# Mutating a nanobody against a bacterial lyase

The target is a bacterial lyase, or possibly one domain of it: MIKLAHERRLLSTFGFLNAIIGGDVSLAGGASANDNLRRLIALMRDNEVANRDWATMLLSQQSIDTPEVREALLNAMSDMEEIVRAEALLGLAQRDPELALPWAIVALSGDSVSLPVFEAATLIADVALVEHIRPWIEASSGAWVDKFAREAMKACRSGKLTS

The starting binder is a nanobody: QVQLVESGGGLVQAGGSLRLSCAASGSTFVTYASGWYRQAPGKERELVAAINRVGTIIYADSVKGRFTISRDNAKNTVYLQMNSLKPEDTAVYYCNFLIKPLEYLTPRPYNYWGKGTPVTVSS

Co-folded model of the target and the binder:
């Protein structure tokens, strides 16, 4: 099944995600790319949280910036799972930090906050986020999250995107 | 299964330079962050440098200005350029990747560690 990427057949969900990551399925350019993109967007509404999370992350991290992609990311901001909303927020922040700002405030006000929210906050780099990041600086679930939360705070205090 | 392979360590005189390299390979995955930790004899493992998906970089205070982290996402490789090396930099250096492997269809990433590459800086 893994080698089916050379043929334009419909892959299983796992095979499809695998082919996107491996570069064997394109989301941009050509007629197949449009079908692939829409299949990925449809997976963002799948019953299984793992499928929604992977699809949202993969779409979010594409360079594609169209109204359809922005609408899909905005819709994912309403997902019941924080991990899905976090990946969507990062994608919005990468495309339009001003659009993402109010969504970042909502995300930072939630019950839990995952790494992509702090990645998004760093890109947004708006002082309005400082008060919303502060409570999370003391929270610890791993060394990476704590350190990158502090870097997000620094970016927001300075109003600059840190490198 | 994901494997990390470090290279570039060795013996160098104080003031010298080394470039460490670490490539992640194996099953399909996406990298969330990568970086370098070090552990000197009798001490705890400490962060040296890290970089995340949006290009945010962290350095330990002791190496800032002397060490530079960089990466090549296409090769799943992270680098550490170590300049102006001091005897205090002597340690085993470990690369670390925060990776989400597709194989498990898990919604969260995991830490993966290299086996370590020794660096000795002589006075």
């Amino acid at each position: 099944m893994i080698k089916l990427a050379h043929e334009r057949r419909l892959l299983s969900t796992f095979g499809f995600l695998n082919a996107i990551i491996g570069g064997d399925v394109s989301l941009a350019g050509g007629a197949s790319a449009n079908d692939n993109l829409r299949r990925l967007i449809a997976l963002m509404r799948d019953n299984e949280v793992a499928n929604r999370d992977w699809a949202t992350m993969l779409l979010s991290q594409q360079s594609i910036d169209t109204p359809e992609v922005r609408e899909a990311l905005l819709n994912a901001m309403s997902d019941m799972e924080e991990i899905v909303r976090a990946e969507a927020l990062l994608g919005l922040a990468q495309r339009d930090p001003e659009l993402a700002l109010p969504w970042a405030i909502v995300a930072l006000s939630g019950d839990s906050v995952s790494l992509p929210v702090f990645e998004a906050a760093t890109l947004i780099a708006d002082v309005a986020l400082v008060e919303h990041i502060r409570p999370w600086i003391e929270a610890s679930s791993g060394a990476w999250v704590d350190k990158f939360a502090r870097e997000a705070m620094k970016a927001c205090r300075s109003g600059k995107l840190t490198s | 299964q994901v494997q990390l392979v470090e290279s570039g360590g060795g013996l160098v005189q104080a003031g010298g330079s080394l470039r460490l390299s670490c490539a992640a390979s194996g099953s399909t995955f996406v990298t969330y962050a990568s970086g370098w930790y070090r552990q000197a004899p009798g001490k705890e493992r400490e962060l040296v440098a890290a970089i995340n998906r949006v290009g945010t970089i962290i350095y330990a205070d002791s190496v800032k200005g002397r060490f530079t982290i960089s990466r090549d996402n296409a090769k799943n490789t992270v680098y550490l350029q170590m300049n102006s090396l001091k005897p205090e930099d002597t340690a085993v250096y470990y690369c670390n990747f925060l990776i989400k492997p597709l194989e498990y269809l898990t919604p969260r990433p995991y830490n993966y560690w290299g086996k370590g590459t020794p660096v000795t800086v002589s006075s």

Numbering runs sequentially along each chain, with no antibody scheme. All structures and binding outcomes here are computed, and none has been tested at the bench.

The nanobody lies across a helical surface. Its CDR1 reaches target Asn18, Ile21 and Glu87, while CDR2 covers target Glu119, Leu123 and Phe148. CDR3 extends to target Phe14, Asp53 and Trp54 and also meets target Trp144. Each mutant is compared with its parent, the best design so far.

## P101D + T106D

In CDR3, Pro101 grazes target Trp54, and the backbone of Thr106 hydrogen-bonds to it. Does this mutant have less predicted affinity than the parent?

Result: No, it has more, and becomes the parent. Binder Asp101 still grazes target Trp54, while Asp106 has no lasting contact. These contacts do not explain the gain.

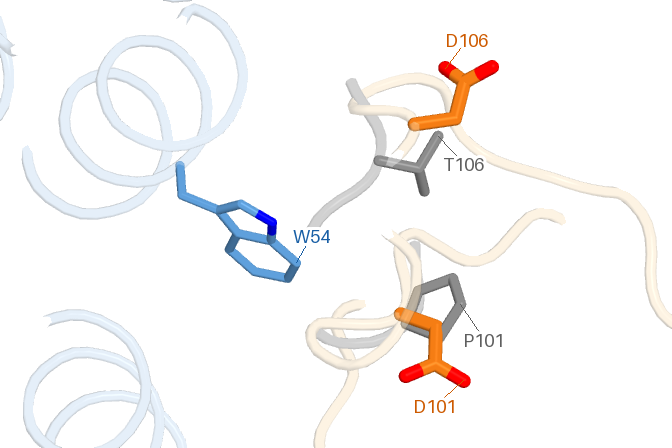
P101D + T106D near target Trp54, with old side chains in gray, new ones in orange and target residues in blue. Here and below, any dashes link polar atoms that lie close in one sampled model; only those that persist from model to model count as bonds in the text.

## T56Q + K100T

CDR2's Thr56 rests against target Phe148 and Glu151. CDR3's Lys100 forms a salt bridge with target Asp53 and touches Trp54 and Met57. Is predicted binding preserved, improved or reduced?

Result: Sharply reduced, and the mutant cannot be placed reliably. Threonine cannot replace the lysine's salt bridge, a plausible cause, though T56Q may contribute.

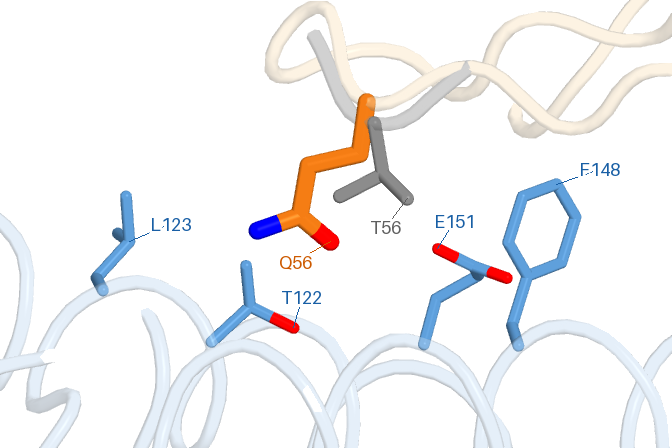
T56Q overlaid on the parent's pose, near target Phe148 and Glu151.

## T28I + V54L

CDR1's Thr28 hydrogen-bonds to target Asn18 and touches Ile21. CDR2's Val54 sits against target Glu119 and Leu123. Would these swaps be a predicted upgrade?

Result: No, a downgrade. Binder Leu54 adds target Thr122, but Ile28 keeps only nonpolar contact. Having no hydroxyl, it loses the hydrogen bond, which may outweigh the added packing.

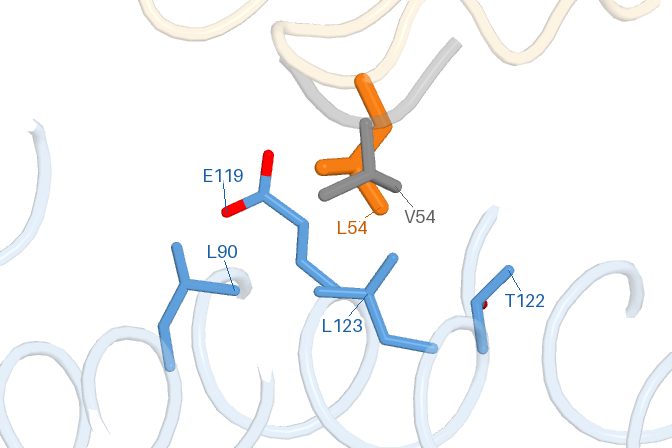
V54L beside target Glu119, Thr122 and Leu123.

## V30I + L98M

CDR1's Val30 touches target Trp54 and Met57, and CDR3's Leu98 leans on target Trp144. True or false: this mutant is predicted to outbind the parent.

Result: False, it underperforms. Binder Ile30 adds target Ile21, Met98 stays on target Trp144, and framework Tyr37 gains a hydrogen bond to that tryptophan. Nothing in these contacts accounts for the decline.

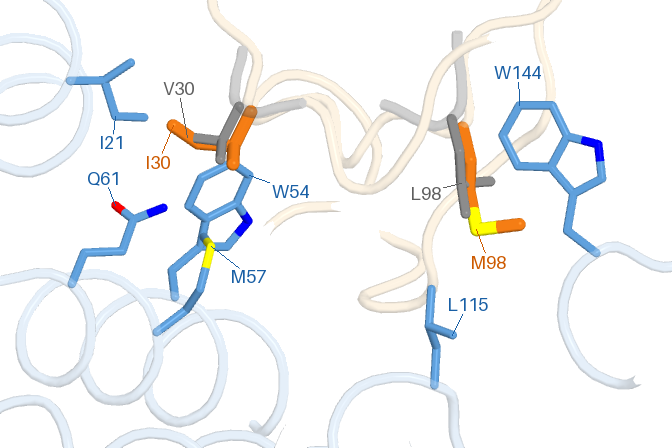
V30I + L98M with target Ile21, Trp54, Met57 and Trp144.

## V54E + K100V

Binder Val54 contacts target Glu119 and Leu123, while binder Lys100 pairs with target Asp53. Is this mutant expected to retain less affinity than the parent?

Result: Yes, far less, and no dependable binding pose emerges. Binder Glu54 would put a negative charge beside target Glu119, and Val100 gives up the salt bridge. Either could be responsible.

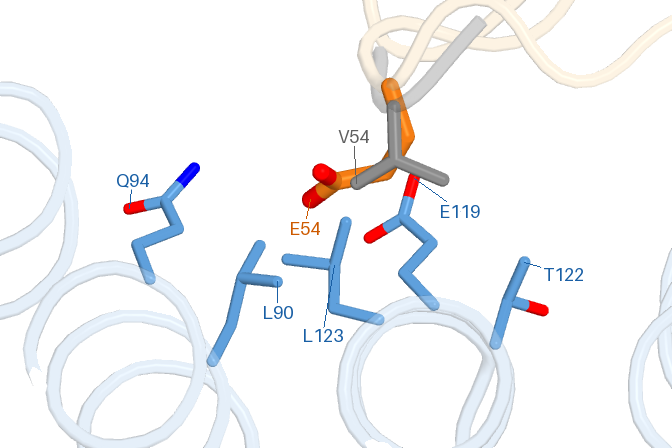
V54E overlaid on the parent's pose, near target Leu90, Glu119 and Leu123.

## V30P + Y32W

In CDR1, Val30 meets target Trp54 and Met57, and Tyr32 hydrogen-bonds to target Glu87. Does modeled binding hold, rise or fall?

Result: It falls steeply. Binder Pro30 keeps its partners, and Trp32 keeps the bond while reaching target Ile83, Leu115 and Pro116. However, binder Thr28 loses target Asn18, and Ile58 loses target Glu151. A rigid proline and a larger ring may together disturb how the loops sit.

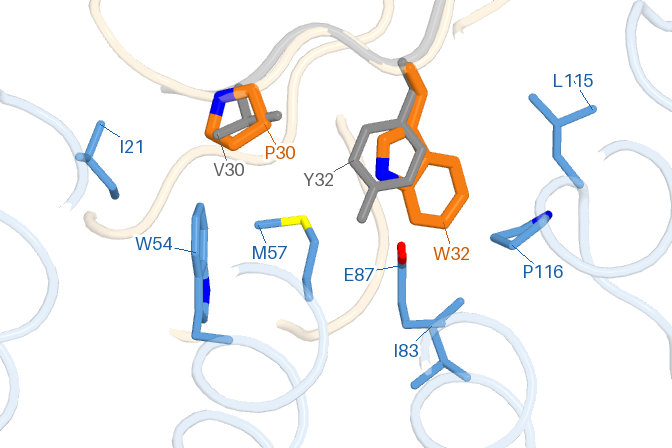
V30P + Y32W among target Trp54, Met57, Ile83, Glu87 and Leu115.

## N52K + L105M

CDR2's Asn52 lies against target Phe148, and CDR3's Leu105 brushes target Ala50. Suppose both are swapped: is that an upgrade for predicted binding?

Result: No, a large downgrade. Binder Lys52 stays on target Phe148 and Met105 sits more firmly on target Ala50, but the nanobody shifts, pulling its Val54 off target Glu119 and Leu123. The long lysine may not fit here.

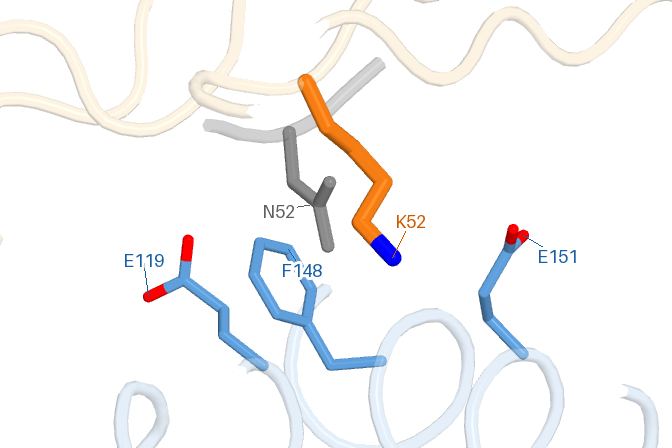
N52K near target Glu119, Phe148 and Glu151.

## V54I + P107T

Binder Val54 touches target Glu119 and Leu123, while CDR3's Pro107 touches target Ala50, Asp53 and Ile83. True or false: the mutant is expected to bind better than the parent.

Result: True, and both mutations carry forward. Binder Ile54 adds target Leu90 and Thr122. Binder Thr107 lets go of target Asp53, while the backbone of Asp106 gains a hydrogen bond to target Trp54. Isoleucine may fill the patch better while keeping valine's branching, and removing proline may let CDR3 settle.

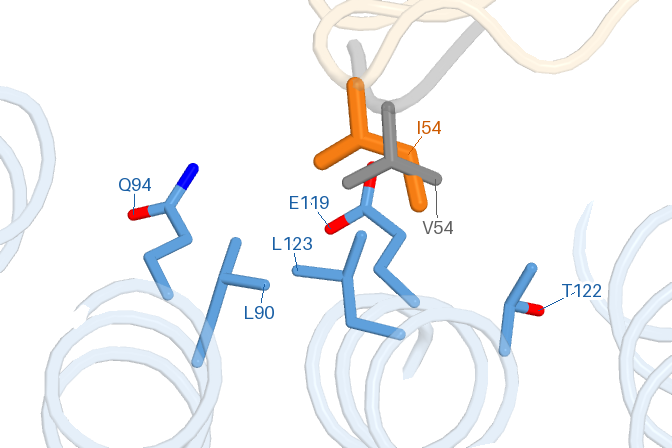
V54I among target Leu90, Glu119, Thr122 and Leu123.

## Y32R + D106Y

Binder Tyr32 hydrogen-bonds to target Glu87 and lies against Leu115. Binder Asp106 bonds to target Trp54 through its backbone. Does predicted affinity drop below the parent's?

Result: Yes, far below. Binder Arg32 forms a salt bridge with target Glu87 but loses the ring's packing, and Tyr106 only skims target Asp53 and Trp54. The new charge pair seems unable to offset the lost packing and backbone bond.

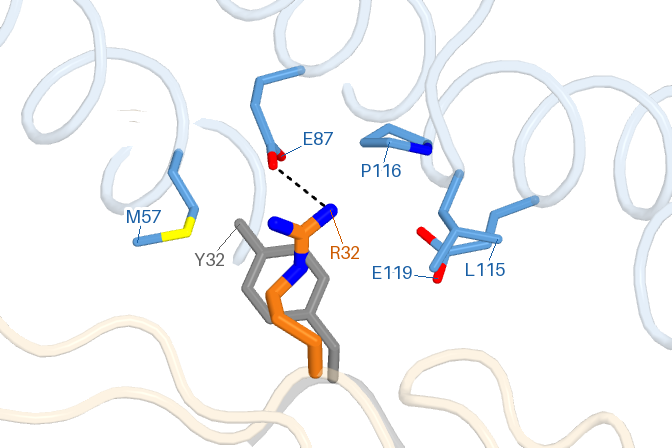
Y32R near target Glu87 and Leu115.

## R53K + L105S

CDR2's Arg53 forms salt bridges with target Glu87 and Glu119. Binder Leu105 lightly touches target Ala50 and Trp54. Is computed binding preserved, improved or reduced?

Result: Greatly reduced, with no trustworthy pose. Lysine keeps the charge but may not span both glutamates as arginine does. Serine also removes a hydrophobic side chain that could support CDR3.

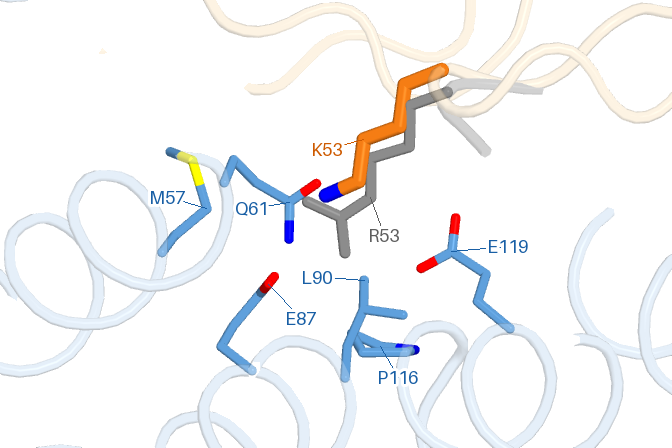
R53K overlaid on the parent's pose, near target Glu87 and Glu119.

## I58F + T107D

CDR2's Ile58 fits against target Lys147, Phe148 and Glu151, and binder Thr107 against target Ala50 and Ile83. Would this pair upgrade predicted binding?

Result: No, it is a major downgrade. Binder Phe58 keeps only target Lys147, and Asp107 only target Ile83. The flat ring may fit poorly where the branched isoleucine sat, and the aspartate brings charge near target Asp53.

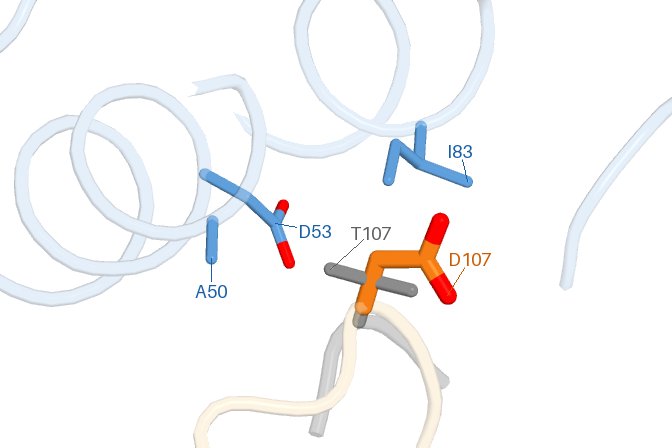
T107D near target Ala50, Asp53 and Ile83.

## P109L + N111E

In CDR3, Pro109 has no stable target contact, and Asn111 hydrogen-bonds to target Trp144. True or false: this mutant beats the parent in predicted binding.

Result: True, and it becomes the parent. Binder Glu111 keeps the bond, and Leu109 grazes target Leu115. Binder Leu105 now settles against target Trp54, and Thr107 adds target Val49 and Asp53. This suggests a better-seated loop, though neither mutation can be credited alone.

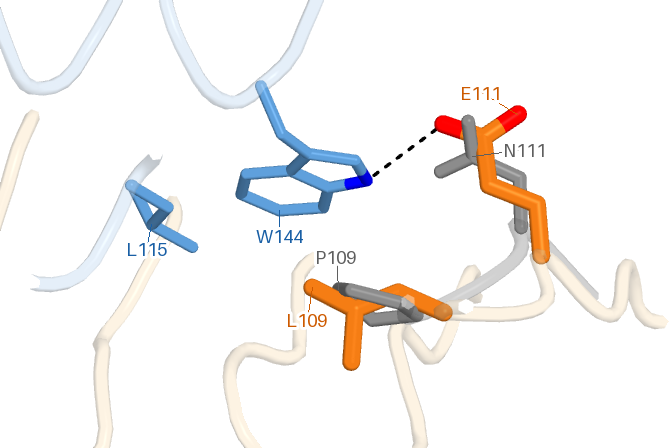
P109L + N111E beside target Leu115 and Trp144.

## T107D + L109F

Binder Thr107 contacts target Val49, Ala50, Asp53 and Ile83, while binder Leu109 skims target Leu115. Is the mutant predicted to retain less affinity?

Result: No, about the same, so the parent stays. Binder Asp107 gives up target Ala50 and Ile83, but Phe109 picks up Ile83, perhaps compensating. That T107D is tolerated here casts suspicion on I58F earlier, although the parents differ.

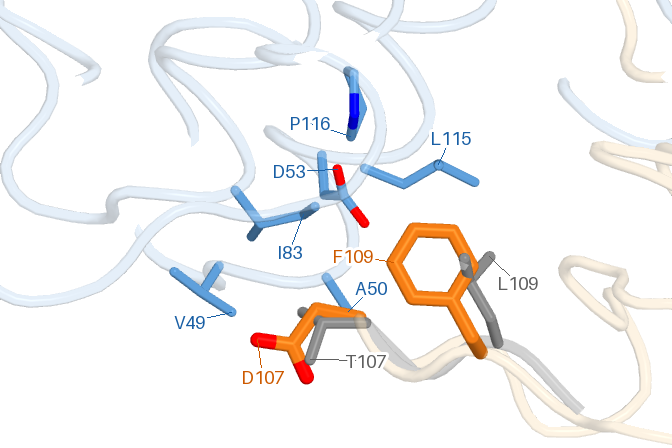
T107D + L109F with target Val49, Ala50, Asp53 and Ile83.

## I54T + D101L

Binder Ile54 nestles among target Leu90, Glu119, Thr122 and Leu123, and binder Asp101 brushes target Trp54. Is expected binding kept, strengthened or weakened?

Result: Greatly weakened. Binder Thr54 lands elsewhere, hydrogen-bonding to target Asp53 and touching Ile83 and Pro116, while Leu101 makes no consistent contact. A smaller, polar residue may fail to anchor CDR2, though D101L could share the blame.

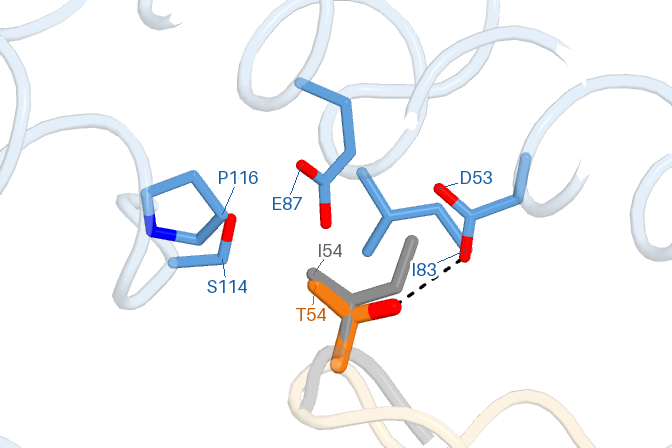
I54T near target Asp53, Ile83 and Pro116, with the parent overlaid on the new pose.

## T28R + R53G

Binder Thr28 hydrogen-bonds to target Asn18, and binder Arg53 bridges target Glu87 and Glu119. Would replacing both be a predicted upgrade?

Result: No, a downgrade. Binder Arg28 keeps the bond and adds target Gly22, but Gly53 offers only a backbone hydrogen bond to target Glu119. The missing salt bridges are the likely cost. Since this drop is milder than with R53K + L105S, those bridges probably do not explain all of that earlier loss.

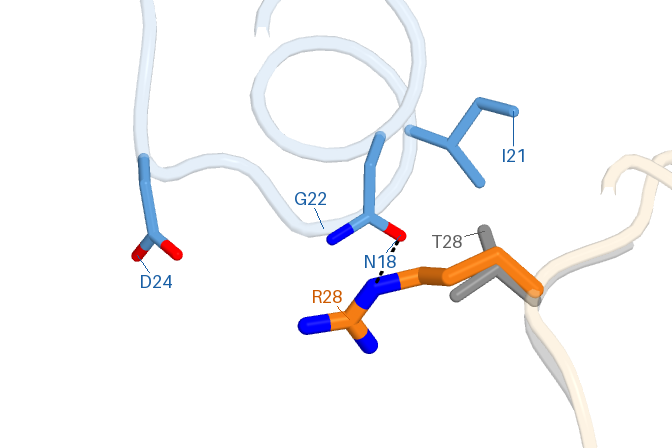
T28R near target Asn18, Ile21 and Gly22.

## The final design

The best design carries V54I + P101D + T106D + P107T + P109L + N111E: QVQLVESGGGLVQAGGSLRLSCAASGSTFVTYASGWYRQAPGKERELVAAINRIGTIIYADSVKGRFTISRDNAKNTVYLQMNSLKPEDTAVYYCNFLIKDLEYLDTRLYEYWGKGTPVTVSS

It is predicted to bind far better than the start, with a confidently modeled interface.

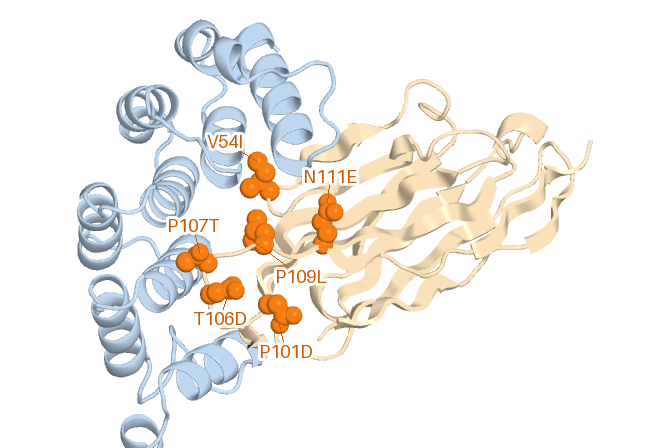
The final complex, with the target in pale blue, the binder in pale orange and mutated side chains as orange spheres.

## What this target wants

Because mutations came in pairs, single-position preferences are inferences. In CDR2, the predictions favor arginine at 53 between target Glu87 and Glu119, isoleucine at 54 against target Leu90 and Leu123, and the original Asn52, Thr56 and Ile58 around target Phe148. In CDR1, they favor a hydrogen-bonding side chain at 28 for target Asn18, valine at 30, and tyrosine at 32 for target Glu87.

In CDR3, they favor lysine at 100 for target Asp53, leucines at 102 and 105 against target Trp54, and leucine at 98 with a hydrogen-bond acceptor at 111 for target Trp144. The improved designs also replace the prolines at 101, 107 and 109.

The predictions argue against removing the positive charges at 53 and 100, making 54 polar or acidic, and adding bulk at 32, 52 or 58. Extra contacts alone are a poor guide, since several mutants gain them and still lose predicted affinity.